Q: What surface of the target does this binder cover?

A: The target is a bacterial copper-binding protein, and the binder, a nanobody, lies across a face built mainly of beta strands, where threonines mix with charged and a few nonpolar side chains. All structures and binding outcomes here are computed from a model's assessment of the interface, not measured.

Q: The target sequence is: MKKVILTVALAASTLIAFQACNNGGDNSSSTEIENTDVVPSGTYTGTANKVDPDEKEVYVKTSDGKMLELYFTDQTKLMQNGQTASFDALKEGQNLEVTVEKKGNRLEPMEVNIIQ

The starting nanobody is: EVQLLESGGGEVQPGGSLRLSCAASGFTSNTFTASWYRQAPGKQREWVSHISLDGSTYYAESVKGRFTISRDNAKNTLYLQMSSLRAEDTAVYYCARLHIYGGNFDDVWGQGTLVTVKP

Predicted starting complex, target first:
């Protein structure tokens, strides 16, 4: 079960300098990808930050700084150079265009396009 | 320099139709992806539709069945055919997120074209 926003962290910002945002070291239990974002339906660009072939999952860091967690389904289309591609074509570091639909508090990927 | 120029906006009655165009220039490619967005007064900009490199199309739920995105690669022009217009469709419409093979122009937006749906 992923965790969405513990940022309250709020952390994050106004806060007392020592607190909120001395948070750098407080994520003692953090993993490589700890928090993800839910964004409005739409098409986004970003990079493949982490790719998990076993789960058929990609984490996309968008150009505006969001982290999208996308699980592929049988309906998700993966494209490269205008052609359907297998999940194996998706590699960390690639530039991606993703089209997603917001369903409540999660994102459903409709298409992922590998951009060179 | 890549540029996007929207046109075709105007005032229509509810139930009416309009066709928006987006002329893209400043690049050479056989095809492109692009999206339509809109922004109503006092609201955040929202995605409307997208067409991908292979011609697949995607729509926001609020416009599905009423709007059709298309593209003319020879003219580098993106279209949005709008039908069954409602007052809620009143907004400035933008094209954006132009991508071609080898190029990404996410920072390029047109100036927009105004669509007003009034009784």
């Amino acid at each position: 079960m992923k965790k969405v926003i513990l940022t309250v962290a709020l952390a994050a910002s106004t806060l007392i300098a020592f607190q909120a945002c001395n948070n750098g070291g407080d994520n003692s239990s953090s993993t490589e990808i700890e928090n993800t974002d839910v964004v409005p339906s739409g098409t986004y660009t970003g990079t493949a930050n982490k790719v998990d072939p076993d789960e058929k999952e990609v984490y996309v860091k968008t150009s505006d700084g969001k982290m999208l967690e996308l699980y592929f389904t049988d309906q998700t289309k993966l494209m490269q150079n205008g052609q359907t591609a297998s999940f194996d074509a998706l590699k960390e570091g690639q530039n991606l265009e993703v089209t997603v639909e917001k369903k409540g508090n999660r994102l459903e990927p409709m298409e992922v396009n590998i951009i060179q | 320099e890549v540029q996007l120029l929207e046109s075709g906006g105007g005032e229509v009655q509810p139930g009416g139709s309009l066709r928006l165009s987006c002329a893209a220039s400043g690049f050479t490619s056989n095809t492109f992806t692009a999206s339509w967005y809109r922004q109503a007064p006092g609201k955040q900009r929202e995605w409307v539709s997208h067409i991908s490199l292979d011609g697949s199309t995607y729509y926001a739920e609020s416009v599905k069945g009423r709007f059709t995105i298309s593209r003319d690669n020879a003219k580098n022009t993106l279209y949005l055919q709008m039908s069954s217009l409602r007052a809620e469709d009143t907004a400035v419409y933008y094209c954006a997120r132009l991508h071609i093979y080898g190029g990404n122009f996410d920072d390029v937006w047109g100036q927009g074209t105004l669509v007003t749906v009034k009784p």

With each chain numbered sequentially, not by an antibody scheme, where do they meet?

A: The binder's CDR2 loop reaches target Lys77, Met79, Glu97, Thr99, Met110 and Glu111. Its framework covers target Ser41 to Thr43, and CDR3 meets Thr43, Thr45 and Glu97.

Q: The first round is N104H, at a CDR3 asparagine with no lasting target contact. What happens?

A: Computed binding stays level, so the starting design stands. His104 rests against target Ile115, but that contact apparently adds little.

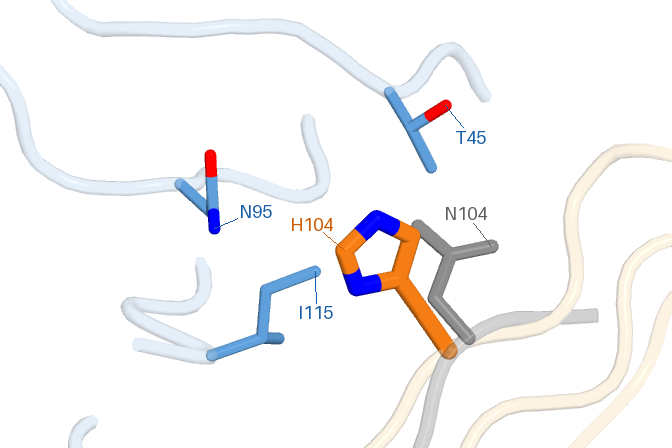
N104H is shown near target Thr45, Asn95 and Ile115, with the old side chain gray, the new one orange and target residues blue. These views use one predicted model apiece and draw its polar contacts as dashes; some don't hold up in repeat predictions, and the text doesn't count them.

Q: In CDR2, Tyr58 lies against target Thr99, Met110 and Glu111 and hydrogen bonds to that glutamate. How does Y58R fare?

A: It is a large predicted loss, with no reliable placement of the binder. Arginine could in principle pair with glutamate, but it probably cannot replace the ring's broad, flat packing.

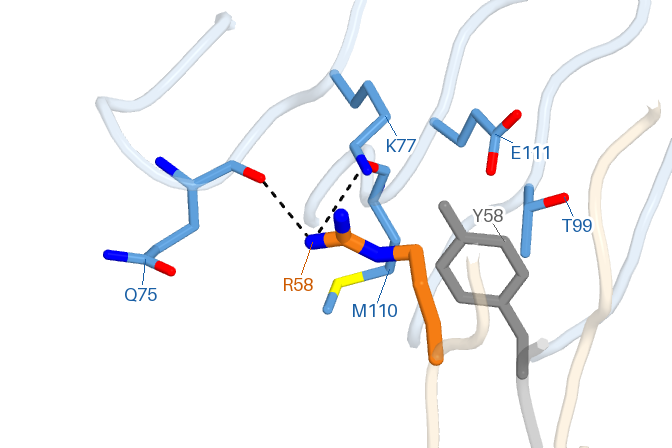
Y58R is shown with target Lys77, Thr99, Met110 and Glu111.

Q: What about S35F, S56F and R97K together? Ser35 in CDR1 grazes target Thr43, Ser56 in CDR2 hydrogen bonds to target Lys77, and Arg97 in CDR3 bonds to the Thr43 backbone.

A: The trio comes out far behind in the prediction, and its binding position is uncertain. Two rings replacing small serines may crowd the interface, but no single edit can be blamed.

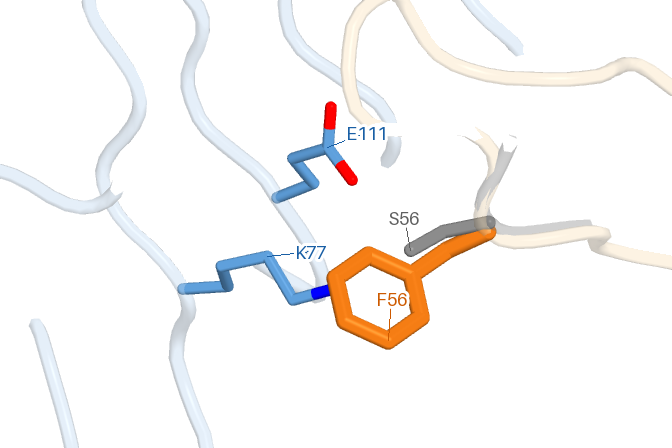
S56F is overlaid on the earlier pose beside target Lys77 and Glu111.

Q: Back at binder Asn104, which has no stable partner, what does N104S do?

A: The prediction hardly moves, and the edit is dropped. Serine finds no partner either, suggesting that this position matters little.

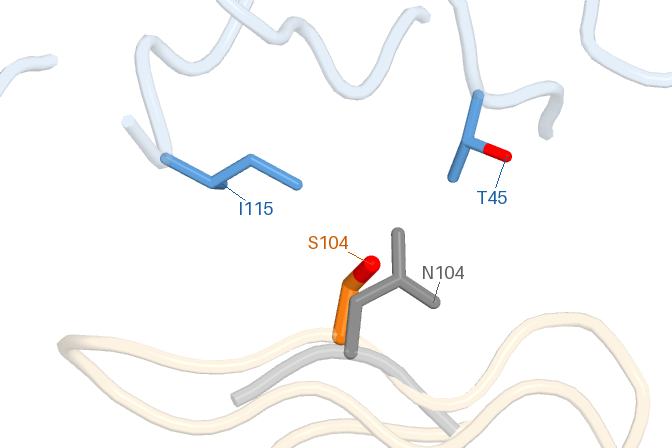
N104S appears with target Thr45 and Ile115.

Q: Next come S52R, R97N and Y101L. Ser52 in CDR2 brushes target Glu111, Arg97 bonds to the target's Thr43 backbone, and Tyr101 in CDR3 just reaches target Asn81. The result?

A: Computed binding goes down sharply, leaving no trustworthy pose. Arginine may be too long for position 52, or the backbone bond may be missed; this round cannot separate the causes.

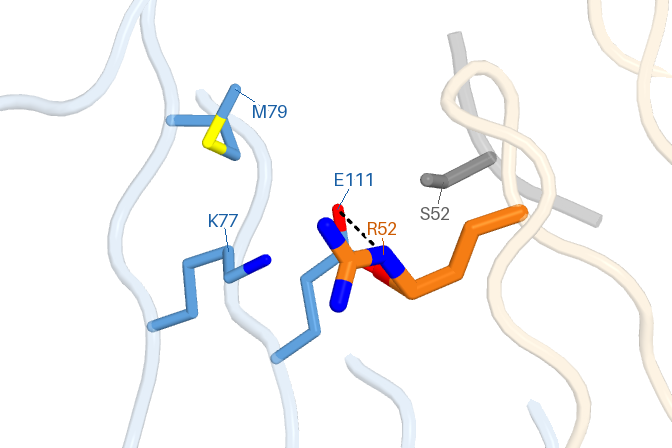
S52R is drawn with target Lys77, Met79 and Glu111.

Q: And S56R alone, replacing the serine that hydrogen bonds to target Lys77?

A: It is inferior by the score. Arg56 lies against Lys77, while binder Asp54 loses both its salt bridge to that lysine and its contact with target Met79. A second positive charge probably disturbs the pairing. Binder Glu61 also moves away from the like-charged target Glu101, evidently without compensating.

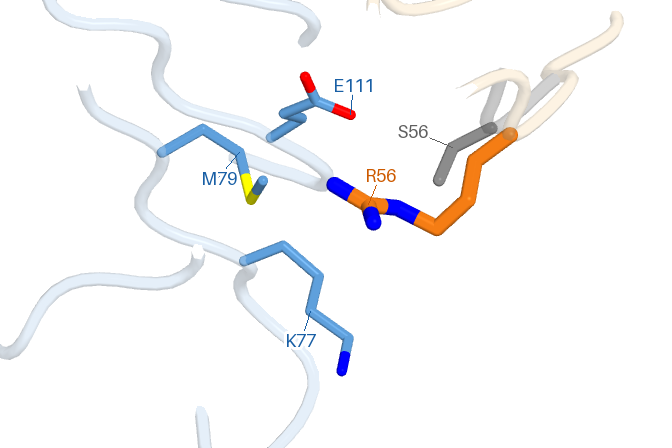
S56R is shown beside target Lys77, Met79 and Glu111.

Q: S52Y, L53S and Y58N all fall in CDR2. Ser52 skims target Glu111, Leu53 skims Gly82 and Asn113, and Tyr58 covers Thr99, Met110 and Glu111. How do they do?

A: Together they bring a large predicted loss, and the binder cannot be placed with confidence. Adding one ring while removing another ring and a leucine plausibly spoils the loop's fit.

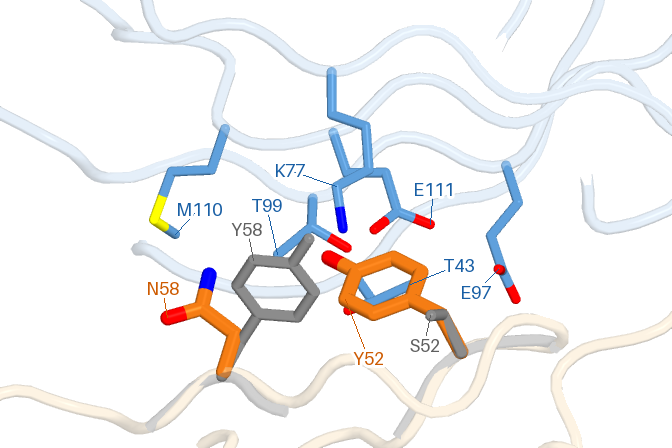
Y58N and S52Y are overlaid on the earlier pose near target Lys77, Thr99, Met110 and Glu111.

Q: What does S35Y do by itself, where the binder's serine lightly meets target Thr43?

A: It falls far behind in the prediction, with no dependable pose. The likely reason is too little room for a ring, which also fits the earlier round containing S35F.

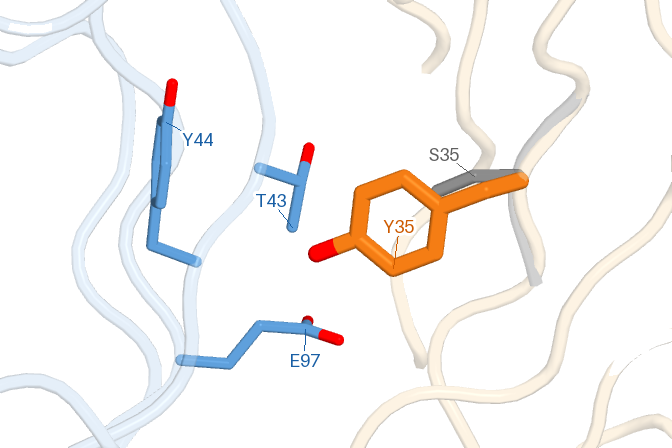
S35Y is overlaid on the earlier pose with target Thr43, Tyr44 and Glu97.

Q: His50 in CDR2 hydrogen bonds to target Glu97. What follows from H50N?

A: Computed binding goes up, making this the best design so far. Asn50 bonds to target Thr43 and Thr99 instead. The binder shifts, bringing its framework Trp47 onto target Met110 and its CDR3 Phe105 onto target Asn95. The benefit may come from the new bonds, the added packing or both.

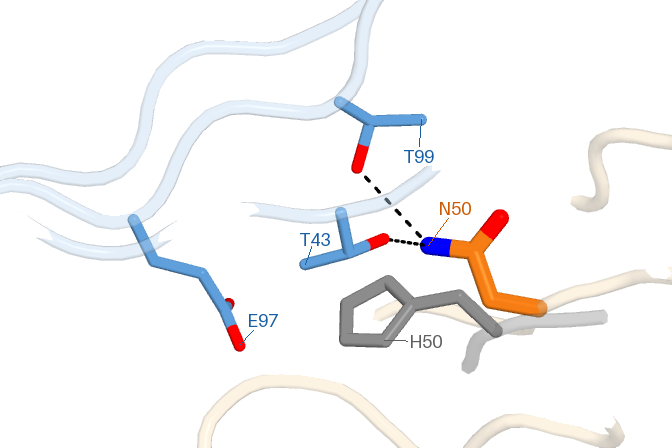
H50N is shown with target Thr43, Glu97 and Thr99.

Q: With Asn50 carried forward, what about F32Y, at a CDR1 phenylalanine that makes no consistent target contact?

A: That is a large predicted gain, and the edit is kept. Tyr32 only grazes target Ile115 and Gln116, but the pose adjusts and Leu98 in CDR3 settles against Ile115. The added hydroxyl may act indirectly by favoring this nonpolar packing, though the contacts do not fully explain so large an effect.

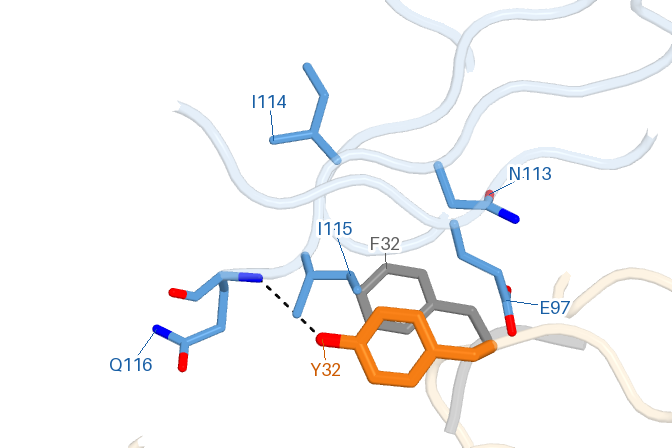
F32Y is shown near target Ile115 and Gln116, with the old binder overlaid on the new pose.

Q: The next round combines N50H, G102D and D107M. Asn50 bonds to target Thr43 and Thr99; in CDR3, Gly102 has no regular partner and Asp107 leans on target Leu10. What happens?

A: The combination is superior by the score, and all three edits carry forward. In a shifted pose, the restored His50 rests on and bonds to target Thr43, Asp102 has no steady partner, and Met107 brushes target Thr45 and Glu97. Binder Tyr58 gains contact with target Thr99, while Trp47 leaves Met110. No edit is isolated, so this does not show that histidine beats asparagine.

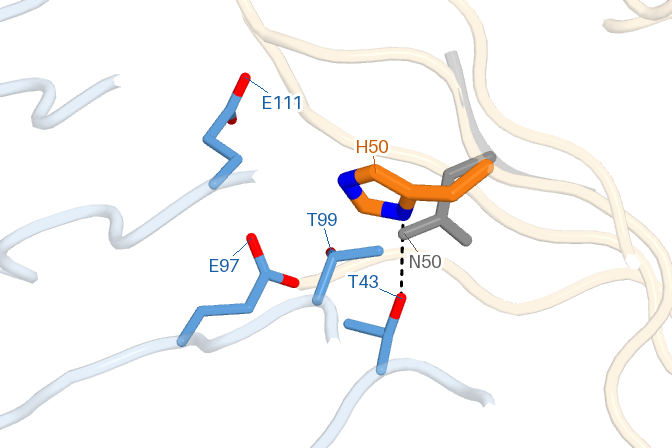
N50H is shown with target Thr43, Glu97 and Thr99, with the old binder overlaid on the new pose.

Q: How does Y58N fare alone, replacing the ring that covers target Thr99, Met110 and Glu111 and bonds to the glutamate?

A: It comes out behind in the prediction. Asn58 keeps only Met110. The binder moves, and its Ser35, Tyr37 and Trp47 pick up contacts with target Thr43, Gly42 and Met110 respectively, but these apparently cannot make up for the tyrosine.

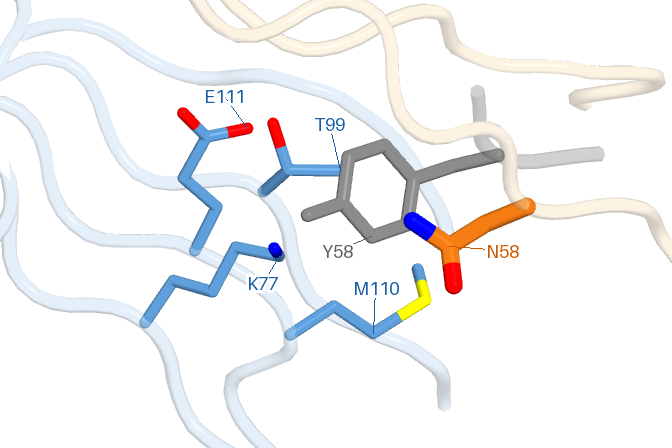
Y58N appears with target Lys77, Thr99, Met110 and Glu111.

Q: And T31S, at a CDR1 threonine without a persistent target contact?

A: Computed binding is essentially unchanged, so threonine stays. Serine does not engage the target either, which probably makes the missing methyl group unimportant.

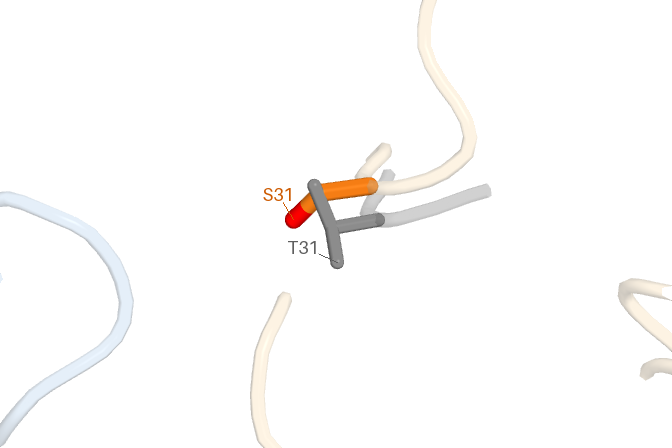
T31S is shown with no target residue near enough to draw.

Q: Binder His50 now rests on target Thr43 and hydrogen bonds to it. What does H50Q do?

A: Computed binding goes down steeply. Gln50 bonds to target Thr43 and Thr99 and presses against the latter. As the pose shifts, binder Tyr58 loses Thr99 and Trp47 regains target Met110. Glutamine may displace the tyrosine, but asparagine has the same hydrogen bond partners in a favorable round, so the contacts leave the size of this loss unexplained.

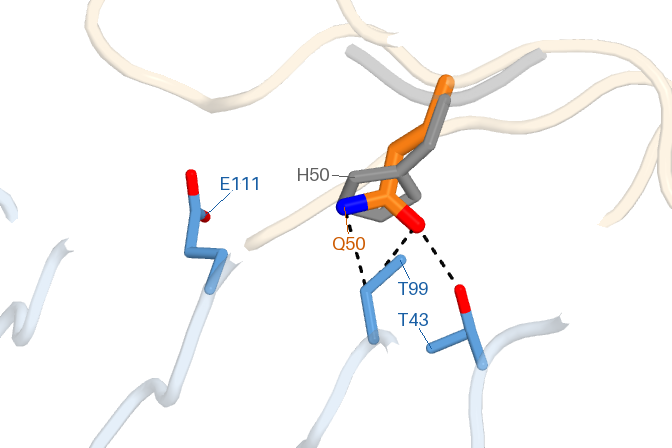
H50Q is shown with target Thr43, Thr99 and Glu111, with the old binder overlaid on the new pose.

Q: What about S35F, S52R and L98Y? Ser35 skims target Thr43, Ser52 now hydrogen bonds to target Glu111, and Leu98 sits against target Ile115.

A: This variant is far inferior by the score and has no convincing pose. Every edit adds bulk, so crowding is plausible. S35Y makes the ring at 35 a suspect, without clearing the other two.

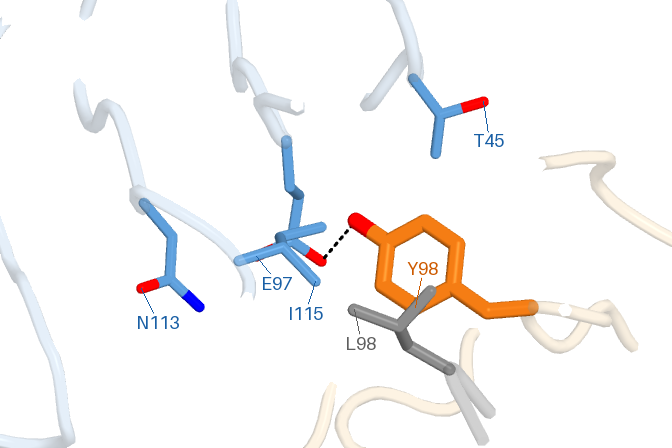
L98Y is drawn with target Thr45, Glu97, Asn113 and Ile115.

Q: S56G takes away the binder hydroxyl that bonds to target Lys77. How does that turn out?

A: It is about even in the prediction, and serine stays. Gly56 makes no lasting contact, so the bond seems dispensable. The trouble with S56R is then more likely arginine's charge or size.

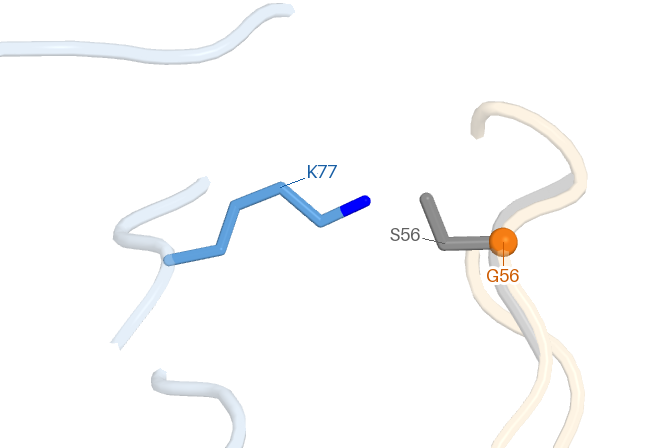
S56G is shown beside target Lys77, with the old binder overlaid on the new pose.

Q: And S52N, at the serine that hydrogen bonds to target Glu111?

A: The result is a predicted loss. Asn52 lies against Glu111 and bonds to both it and target Asn113, but the binder shifts, and its Tyr58 loses the Glu111 bond and the packing against target Thr99. The new contacts seem to cost more valuable ones.

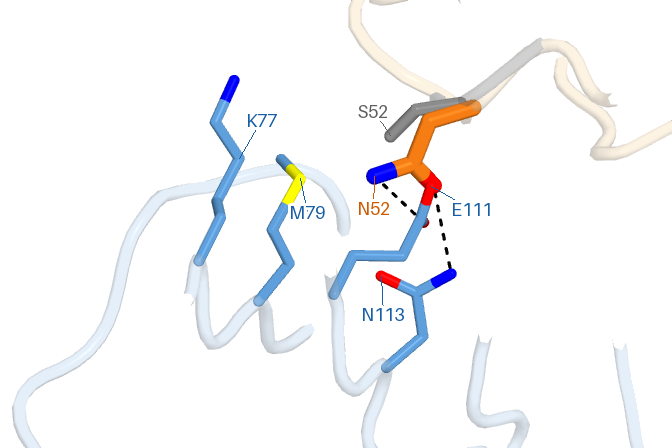
S52N appears with target Lys77, Met79, Glu111 and Asn113.

Q: Which design is best overall?

A: The one carrying F32Y, G102D and D107M, with position 50 back at histidine. It comes out far ahead of the start in the prediction, and its interface is modelled with confidence.

Its sequence is: EVQLLESGGGEVQPGGSLRLSCAASGFTSNTYTASWYRQAPGKQREWVSHISLDGSTYYAESVKGRFTISRDNAKNTLYLQMSSLRAEDTAVYYCARLHIYDGNFDMVWGQGTLVTVKP

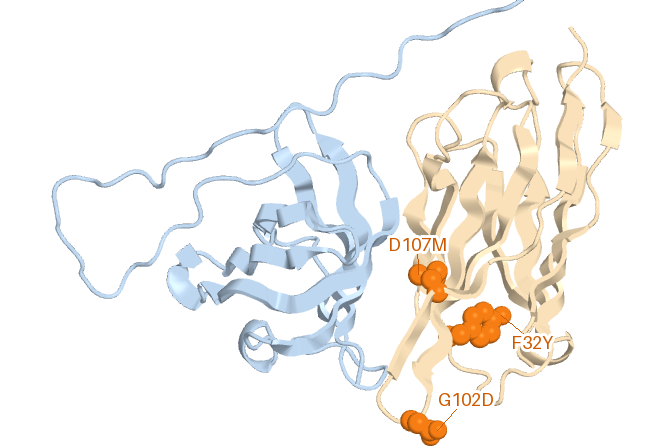
The whole final complex is shown with the target pale blue, the binder pale orange and side chains that differ from the start as orange spheres.

Q: So what does this target want from a binder?

A: In CDR2, the predictions favor tyrosine at 58, spanning target Thr99 and Met110 and bonding to Glu111, with a small serine at 52 sharing that glutamate. Binder Asp54 supplies a negative charge for target Lys77. Position 50 suits histidine or asparagine bonding to target Thr43, depending on the surrounding design.

They also favor tyrosine at binder position 32, in a pose where the nonpolar Leu98, Ile100 and Phe105 of CDR3 gather around target Ile115. Binder Thr33 bonds to target Glu97, and the framework aromatics Tyr37 and Trp47 cover target Ser41 to Thr43, though no round tests those three. Asp102 and Met107 have support only as part of a combination.

The predictions argue against a ring at binder position 35, arginine at 56, glutamine at 50, a larger residue at 52, and trading Tyr58 for arginine or asparagine. On this surface, they favor preserving that tyrosine's fit over adding hydrogen bonds around it.